Mutations in a minibinder against ThiS

The target was the thiamine biosynthesis protein ThiS from Thermodesulfobacteriota.

Target sequence: MIVKLNGKDAELSGKTTVLGLLESRNLPPESVVVEINMEIIPAENYGSTEINDGDHLEILRFVGGG

Starting binder sequence: GGEPLTPAQTRELKEAVFRYGETLSEAAREELRRVLIRFFGEDDGEILVKFFERAAKRPGASAAEKRRLLSKVVDKMAKGKPVRV

Predicted structure:
């Protein structure tokens, strides 16, 4: 399926949840914020929130500096 | 590199975010923008103000639900610099 991730087309290999997407990209859930179709997804819902074809995702990762 | 926000800076950011989320006014947006730019720089601050604008204008969520979620977002931002993936 194809989604819009941070403004760019991204192909996902099949049915997945927000948590599954984060795991596939090695993104720690505790250090990201996820928005789907203008809705912020609480971290406790990552594992139960399915991503659908054509969804618009915004994912920001916060990294500590030196 | 990106330094974590202090507790005082975190409170200041939360207040600006909440004020914008409650009013959706241009004045509150500009205040939020200035705070974000001061803490994260112009480029990252502009990305973040647009992110908060989309979140604050989301239909269907209660004001209390938006406030709780936005507070958790600010807590994550206090840990470091944003990177779009």
């Amino acid at each position: 399926m194809i989604v819009k991730l941070n403004g760019k087309d991204a192909e996902l290999s099949g049915k997945t949840t927000v948590l599954g997407l984060l795991e596939s990209r090695n993104l720690p859930p505790e250090s990201v914020v996820v928005e789907i179709n203008m809705e912020i997804i609480p971290a406790e819902n990552y594992g139960s929130t399915e991503i659908n074809d054509g969804d618009h995702l915004e994912i920001l990762r916060f990294v500590g500096g030196g | 590199g990106g330094e974590p926000l202090t507790p005082a800076q975190t409170r200041e950011l939360k207040e600006a975010v909440f004020r914008y989320g409650e009013t959706l006014s241009e004045a509150a947006r500009e205040e939020l923008r200035r705070v974000l730019i001061r803490f994260f720089g112009e480029d990252d601050g502009e990305i973040l103000v647009k992110f908060f604008e989309r979140a604050a204008k989301r239909p269907g969520a209660s004001a209390a639900e938006k406030r709780r979620l936005l507070s958790k977002v600010v807590d994550k931002m206090a840990k470091g610099k944003p990177v779009r993936v």

All structures and effects on binding described here were computed, and none was tested by experiment.

Trial 1 changed valine 83 to glutamate in the binder's strand. The starting design had no reliable placement on the target, so the valine's contacts were unknown. Predicted affinity stayed about the same, and the starting design remained the incumbent, the best design so far. The variant could not be placed reliably either, leaving no contacts to interpret.

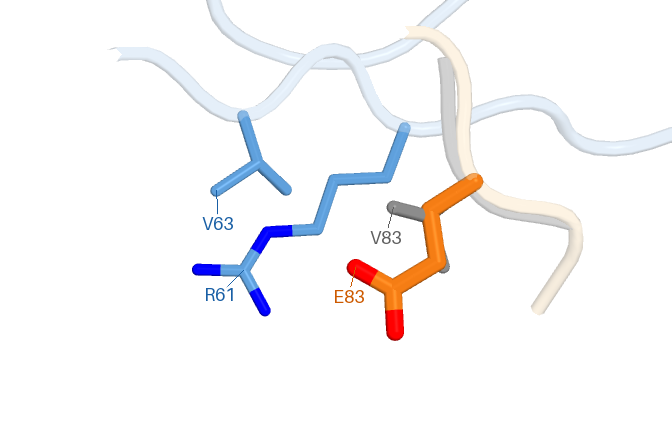
Valine 83 to glutamate near target Arg61 and Val63, with the old side chain gray, the new one orange and target residues blue. Dashes in these pictures mark polar contacts in a single prediction; only those that persist from model to model count as bonds in the text.

Trial 2 changed phenylalanine 51 to valine in the binder's third helix, again with no known contacts for the old residue. Predicted affinity increased, and the variant became the incumbent. The binder now took a well-defined position, with Val51 just grazing target Val33, Glu35, Ile40 and Leu60. Such light contact suggested that the benefit came from removing a ring too bulky for this spot.

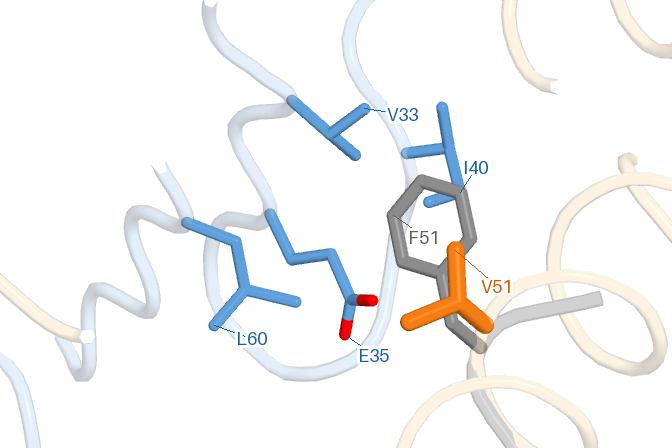
Phenylalanine 51 to valine near target Val33, Glu35, Ile40 and Leu60, with the old binder overlaid on the new pose.

Trial 3 combined valine 51 to isoleucine with arginine 84 to valine. Val51 had only brushed the target, whereas Arg84, in the strand, lay against target Asn6 and Leu60, hydrogen-bonded to the Asn6 backbone and formed a salt bridge with Glu58. Predicted affinity decreased sharply, and the incumbent stood. The variant had no dependable binding position. Crowding at position 51 or loss of the charge pair could have been responsible, but the trial did not separate them.

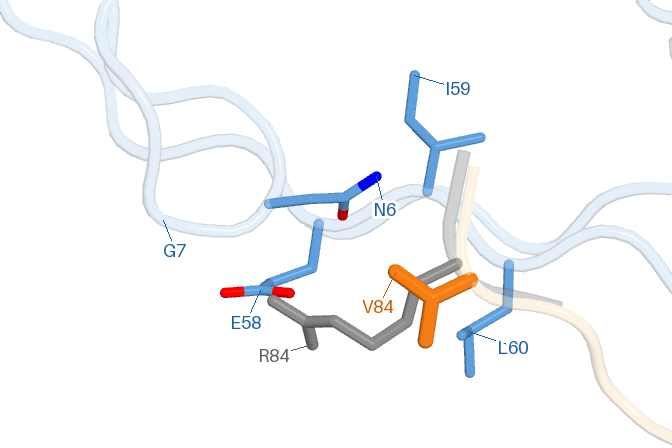
Arginine 84 to valine, with target Asn6, Glu58, Ile59 and Leu60.

Trial 4 changed leucine 48 to methionine and arginine 58 to phenylalanine. Leu48, in the third helix, had rested on target Phe62, while Arg58 reached from a loop to touch target Pro42 and hydrogen-bond to the Ile40 backbone. The pair was discarded after a large decrease in predicted affinity. The binder's placement became uncertain. A phenylalanine side chain cannot donate a hydrogen bond, which offered one explanation, although the more flexible methionine may also have contributed.

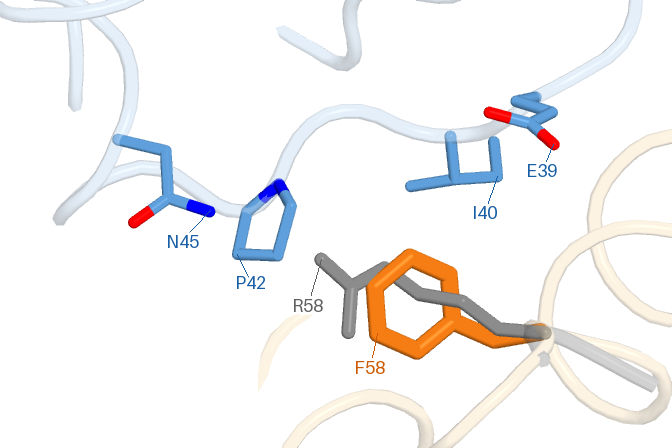
Arginine 58 to phenylalanine, with target Glu39, Ile40, Pro42 and Asn45.

Trial 5 paired lysine 81 to glycine with valine 85 to tryptophan. Lys81, in the strand, had shared a main-chain hydrogen bond with target Val63. The terminal Val85 did likewise with target Ile59 and nestled against Leu27, Ile59 and Arg61. Predicted affinity decreased, so neither mutation was kept. No clear binding position emerged. Glycine may have loosened the strand, or tryptophan may have been too large for the valine's place; either could disturb backbone pairing.

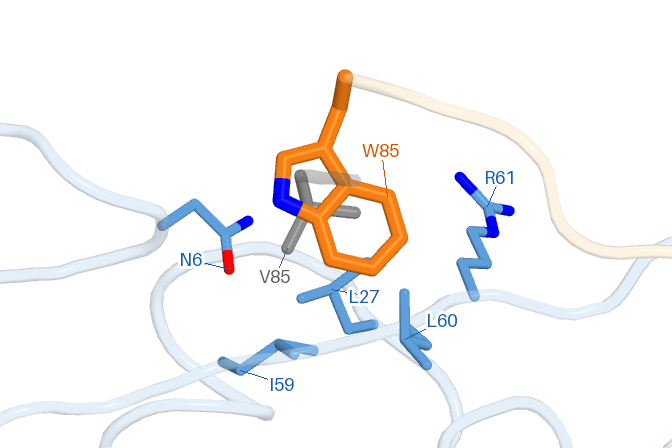
Valine 85 to tryptophan, with target Asn6, Leu27, Ile59 and Arg61.

Trial 6 changed glycine 2 to isoleucine in the binder's opening loop, where the glycine had made a main-chain hydrogen bond with target Gly65. The result was a decrease in predicted affinity, and the glycine stayed. Ile2 preserved the same bond, so the contacts did not explain the loss.

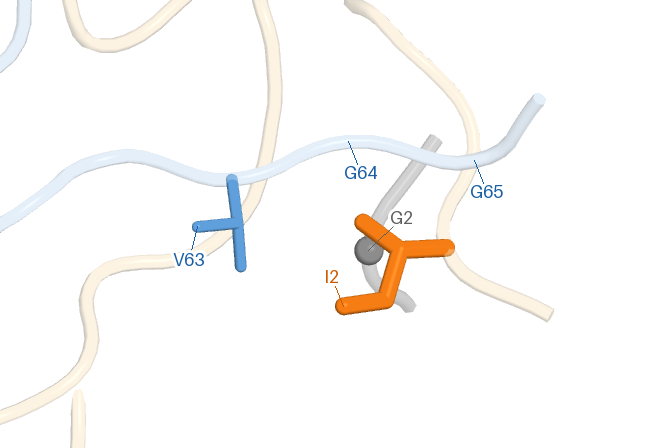
Glycine 2 to isoleucine, with target Val63, Gly64 and Gly65.

Trial 7 changed arginine 54 to lysine and arginine 58 to glutamate. From the third helix, Arg54 had leaned on target Glu35 and Met38, forming a salt bridge with the former. Arg58 had engaged target Pro42 and the Ile40 backbone. Predicted affinity decreased greatly, leaving the incumbent in place. The variant lacked a trustworthy pose. Lysine conserved the positive charge, so the likelier cause was glutamate, which put a negative charge near target Glu39 and could not replace arginine as a hydrogen-bond donor.

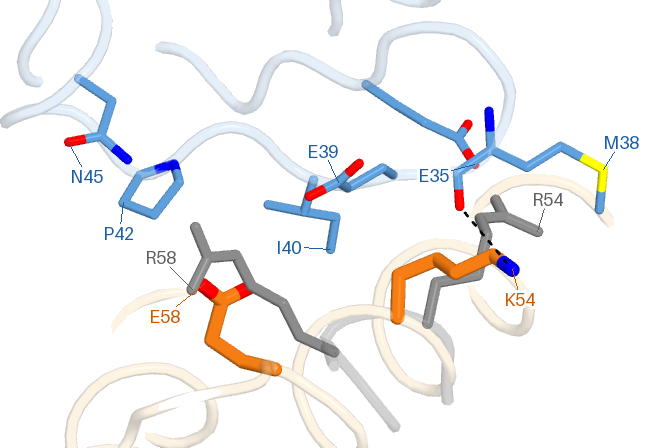
Arginine 54 to lysine and arginine 58 to glutamate, with target Glu35, Met38, Glu39, Ile40 and Pro42.

Trial 8 combined isoleucine 47 to leucine with arginine 54 to lysine, both in the third helix. Ile47 had scarcely reached target Leu60, and Arg54 had contacted target Glu35 and Met38. Predicted affinity increased, and both mutations entered the incumbent. Leu47 now sat against target Leu60, while Lys54 retained the arginine's contacts, including the salt bridge, and added target Ile40. Binder Ala55 also met Ile40, and binder Arg58 gained a salt bridge with target Glu39. The helix seemed to fit more closely, though neither mutation could be credited alone. The result also pointed to position 58 as the problem in trial 7.

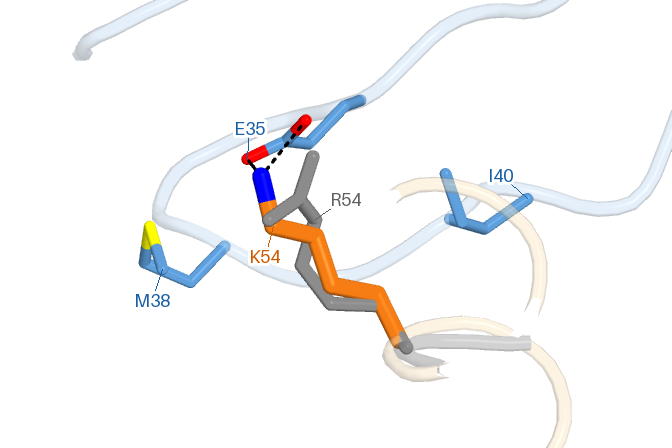
Arginine 54 to lysine, with target Glu35, Met38 and Ile40.

Trial 9 changed lysine 54 to tryptophan, replacing the side chain that paired with target Glu35 and lay along Met38 and Ile40. A steep decrease in predicted affinity followed, and the lysine was retained. The binder shifted, bringing Trp54 onto target Ile40 and Pro42. Binder Lys50 took over the salt bridge to Glu35, but binder Gly2, Ala55 and Arg58 lost interactions with target Gly65, Ile40 and Glu39, respectively. The large ring apparently could not fit the original arrangement.

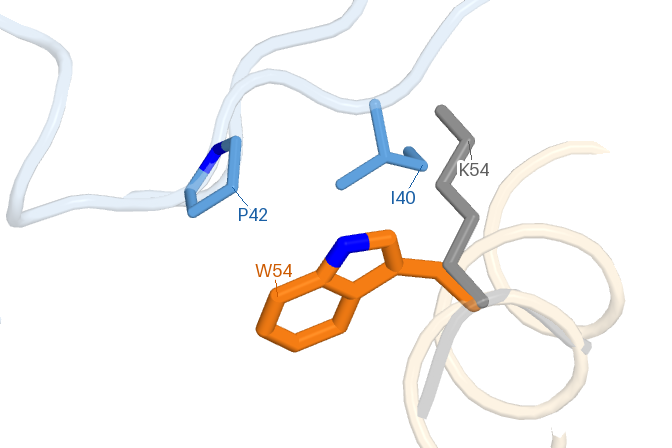
Lysine 54 to tryptophan near target Ile40 and Pro42, with the old binder overlaid on the new pose.

Trial 10 changed lysine 72 to glutamate in the fourth helix, where the lysine had made no consistent contact with the target. Predicted affinity increased greatly, making this variant the incumbent. Glu72 settled against target Pro42 and Ala43 and hydrogen-bonded to the Ala43 backbone, while binder Lys76 gained contact with target Val33. Ala43 lay at the start of a target helix, where backbone NH groups often lack partners. Glutamate could accept a hydrogen bond there, unlike lysine, which probably explained the gain.

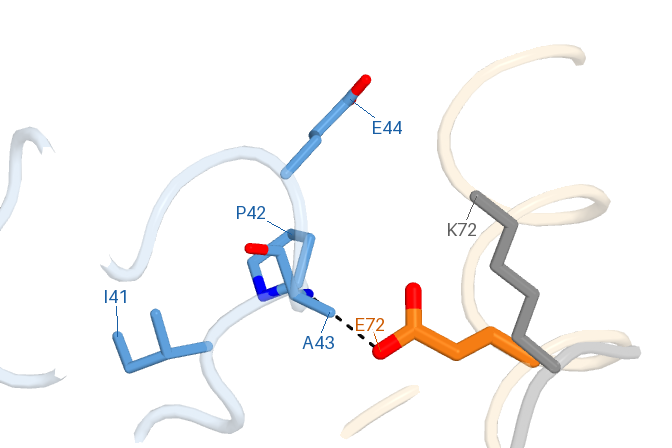
Lysine 72 to glutamate, with target Ile41, Pro42, Ala43 and Glu44.

Trial 11 changed leucine 47 to alanine, shortening the side chain that rested on target Leu60. Predicted affinity was essentially unchanged, and the incumbent kept its leucine. Ala47 had no persistent target contact, which suggested that touching Leu60 from this position contributed little in this design.

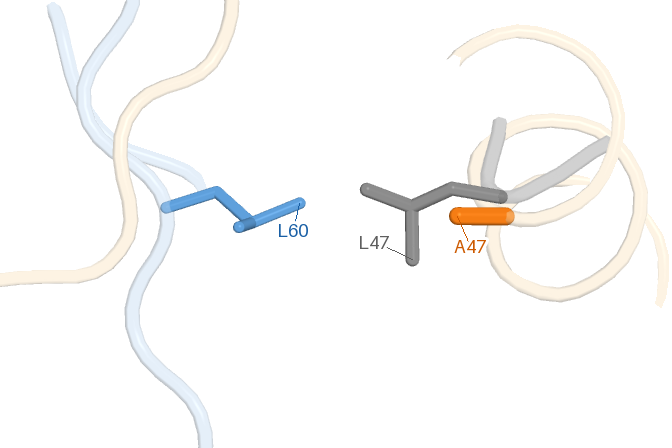
Leucine 47 to alanine, with target Leu60.

Trial 12 changed leucine 69 to lysine in the fourth helix. The leucine had lain against target Ile40 and Pro42. Predicted affinity decreased sharply, and the mutation was dropped. The binder could no longer be positioned with confidence. Burying a charge against nonpolar side chains is costly, so this patch probably needed a hydrophobic partner.

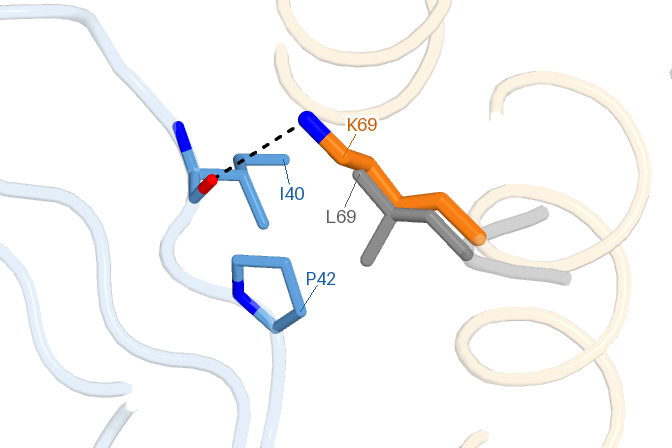
Leucine 69 to lysine, with target Ile40 and Pro42.

Trial 13 changed glutamate 72 to glutamine. The glutamate had touched target Pro42 and Ala43 and bonded to the Ala43 backbone. Predicted affinity held roughly level, so Glu72 remained. Gln72 kept the backbone bond and the contact with Ala43, and added a hydrogen bond to target Glu44. Binder Lys79 traded a bond to the target Glu30 backbone for contact with Ser31. Since a neutral amide served about as well, accepting a hydrogen bond seemed to matter more than carrying a negative charge.

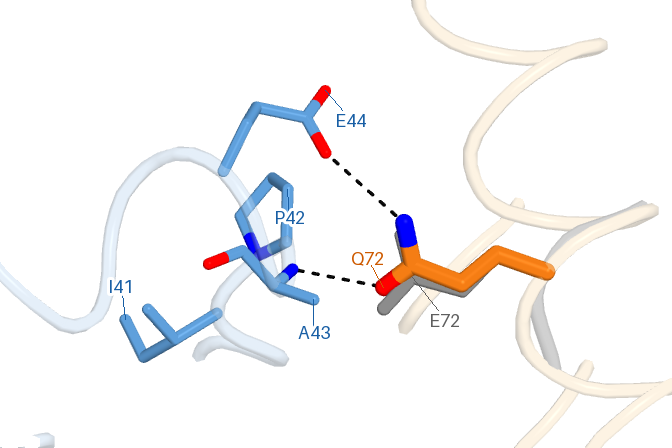
Glutamate 72 to glutamine, with target Ile41, Pro42, Ala43 and Glu44.

Trial 14 changed valine 17 to alanine in the first helix, where the valine had no lasting contact with the target. Predicted affinity increased, and the mutation joined the incumbent. Ala17 also stayed clear of the target, but binder Lys79 came to rest against target Glu30 and Ser31, losing its bond to the Glu30 backbone. An adjustment within the binder was possible, but a similar Lys79 change had brought no gain in trial 13, so the cause remained unclear.

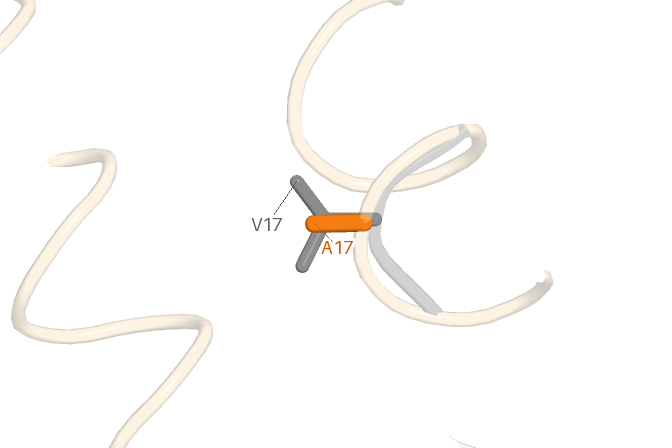
Valine 17 to alanine, with no target residue close enough to be drawn.

Trial 15 changed lysine 54 to tyrosine. The lysine had still touched target Met38 and Ile40 and held its salt bridge with Glu35. The decrease in predicted affinity was large, and the incumbent stood. Tyr54 met target Ile40 and Pro42 and hydrogen-bonded to Glu44 as the binder moved. Binder Lys50 again paired with Glu35, while binder Ala55 and Arg58 parted from target Ile40 and Glu39, respectively. The resemblance to the tryptophan variant suggested that aromatic bulk here forced a less favorable arrangement, despite the new contacts.

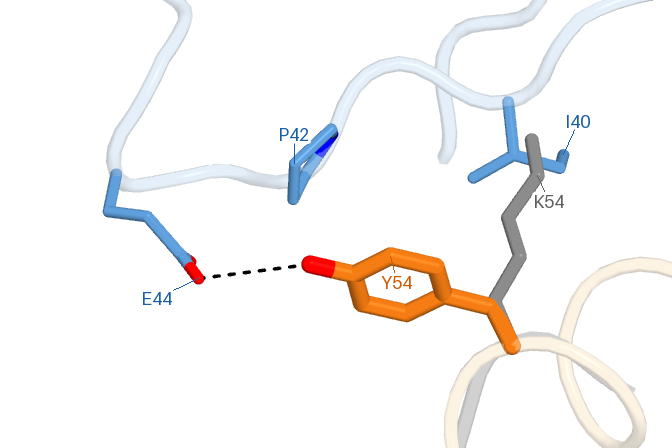
Lysine 54 to tyrosine near target Ile40, Pro42 and Glu44, with the old binder overlaid on the new pose.

Trial 16 changed methionine 77 to tryptophan in the fourth helix, where the methionine had pressed against target Phe62. Predicted affinity decreased greatly, and the methionine was kept. Trp77 reached target Leu60 as well as Phe62, but binder Lys76 lost contact with target Val33, and binder Lys79 with target Glu30 and Ser31. The rigid ring may have wedged this end of the helix away from the target.

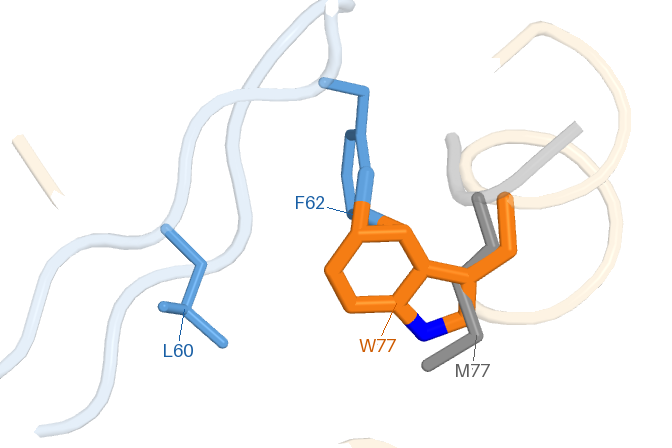
Methionine 77 to tryptophan, with target Leu60 and Phe62.

The best design overall was the incumbent from trial 14, with a confidently modeled interface and a large increase in predicted affinity over the start. It carried valine 17 to alanine, isoleucine 47 to leucine, phenylalanine 51 to valine, arginine 54 to lysine and lysine 72 to glutamate.

Final binder sequence: GGEPLTPAQTRELKEAAFRYGETLSEAAREELRRVLIRFFGEDDGELLVKVFEKAAKRPGASAAEKRRLLSEVVDKMAKGKPVRV

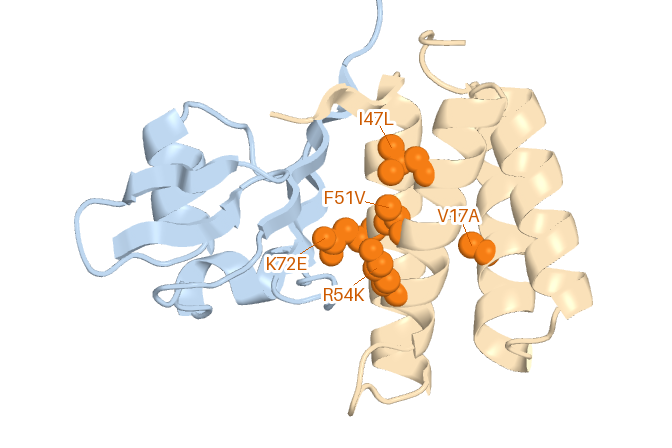
The whole final complex, with the target pale blue, the binder pale orange and the side chains that differ from the start as orange spheres.

The predictions favored a binder that covered the target's nonpolar patches with moderately sized hydrophobic side chains: Leu69 on target Ile40 and Pro42, and Leu48 and Met77 on target Phe62. Small residues suited the region beside target Ile40, with valine at binder position 51 and alanine at 55. Around these, the favored design placed positive Lys54 and Arg58 opposite target Glu35 and Glu39, and a hydrogen-bond acceptor at position 72, where glutamate or glutamine could meet the target Ala43 backbone. Binder Lys76 bonded to target Tyr46 and the backbones of Pro29 and Val32, though it was never varied. Binder Lys81, Val83 and Val85 paired through their backbones with target Val63, Arg61 and Ile59, alongside a salt bridge from binder Arg84 to target Glu58. Binder position 47 tolerated shortening, and alanine was preferred to valine at 17 for no evident reason.

The predictions disfavored aromatic side chains at binder positions 51 and 54, tryptophan at 77, and lysine at 69 or 72. They also argued against replacing binder Arg58 or Arg84, or putting glycine at 81 and tryptophan at 85, although those changes were tried only in pairs of mutations.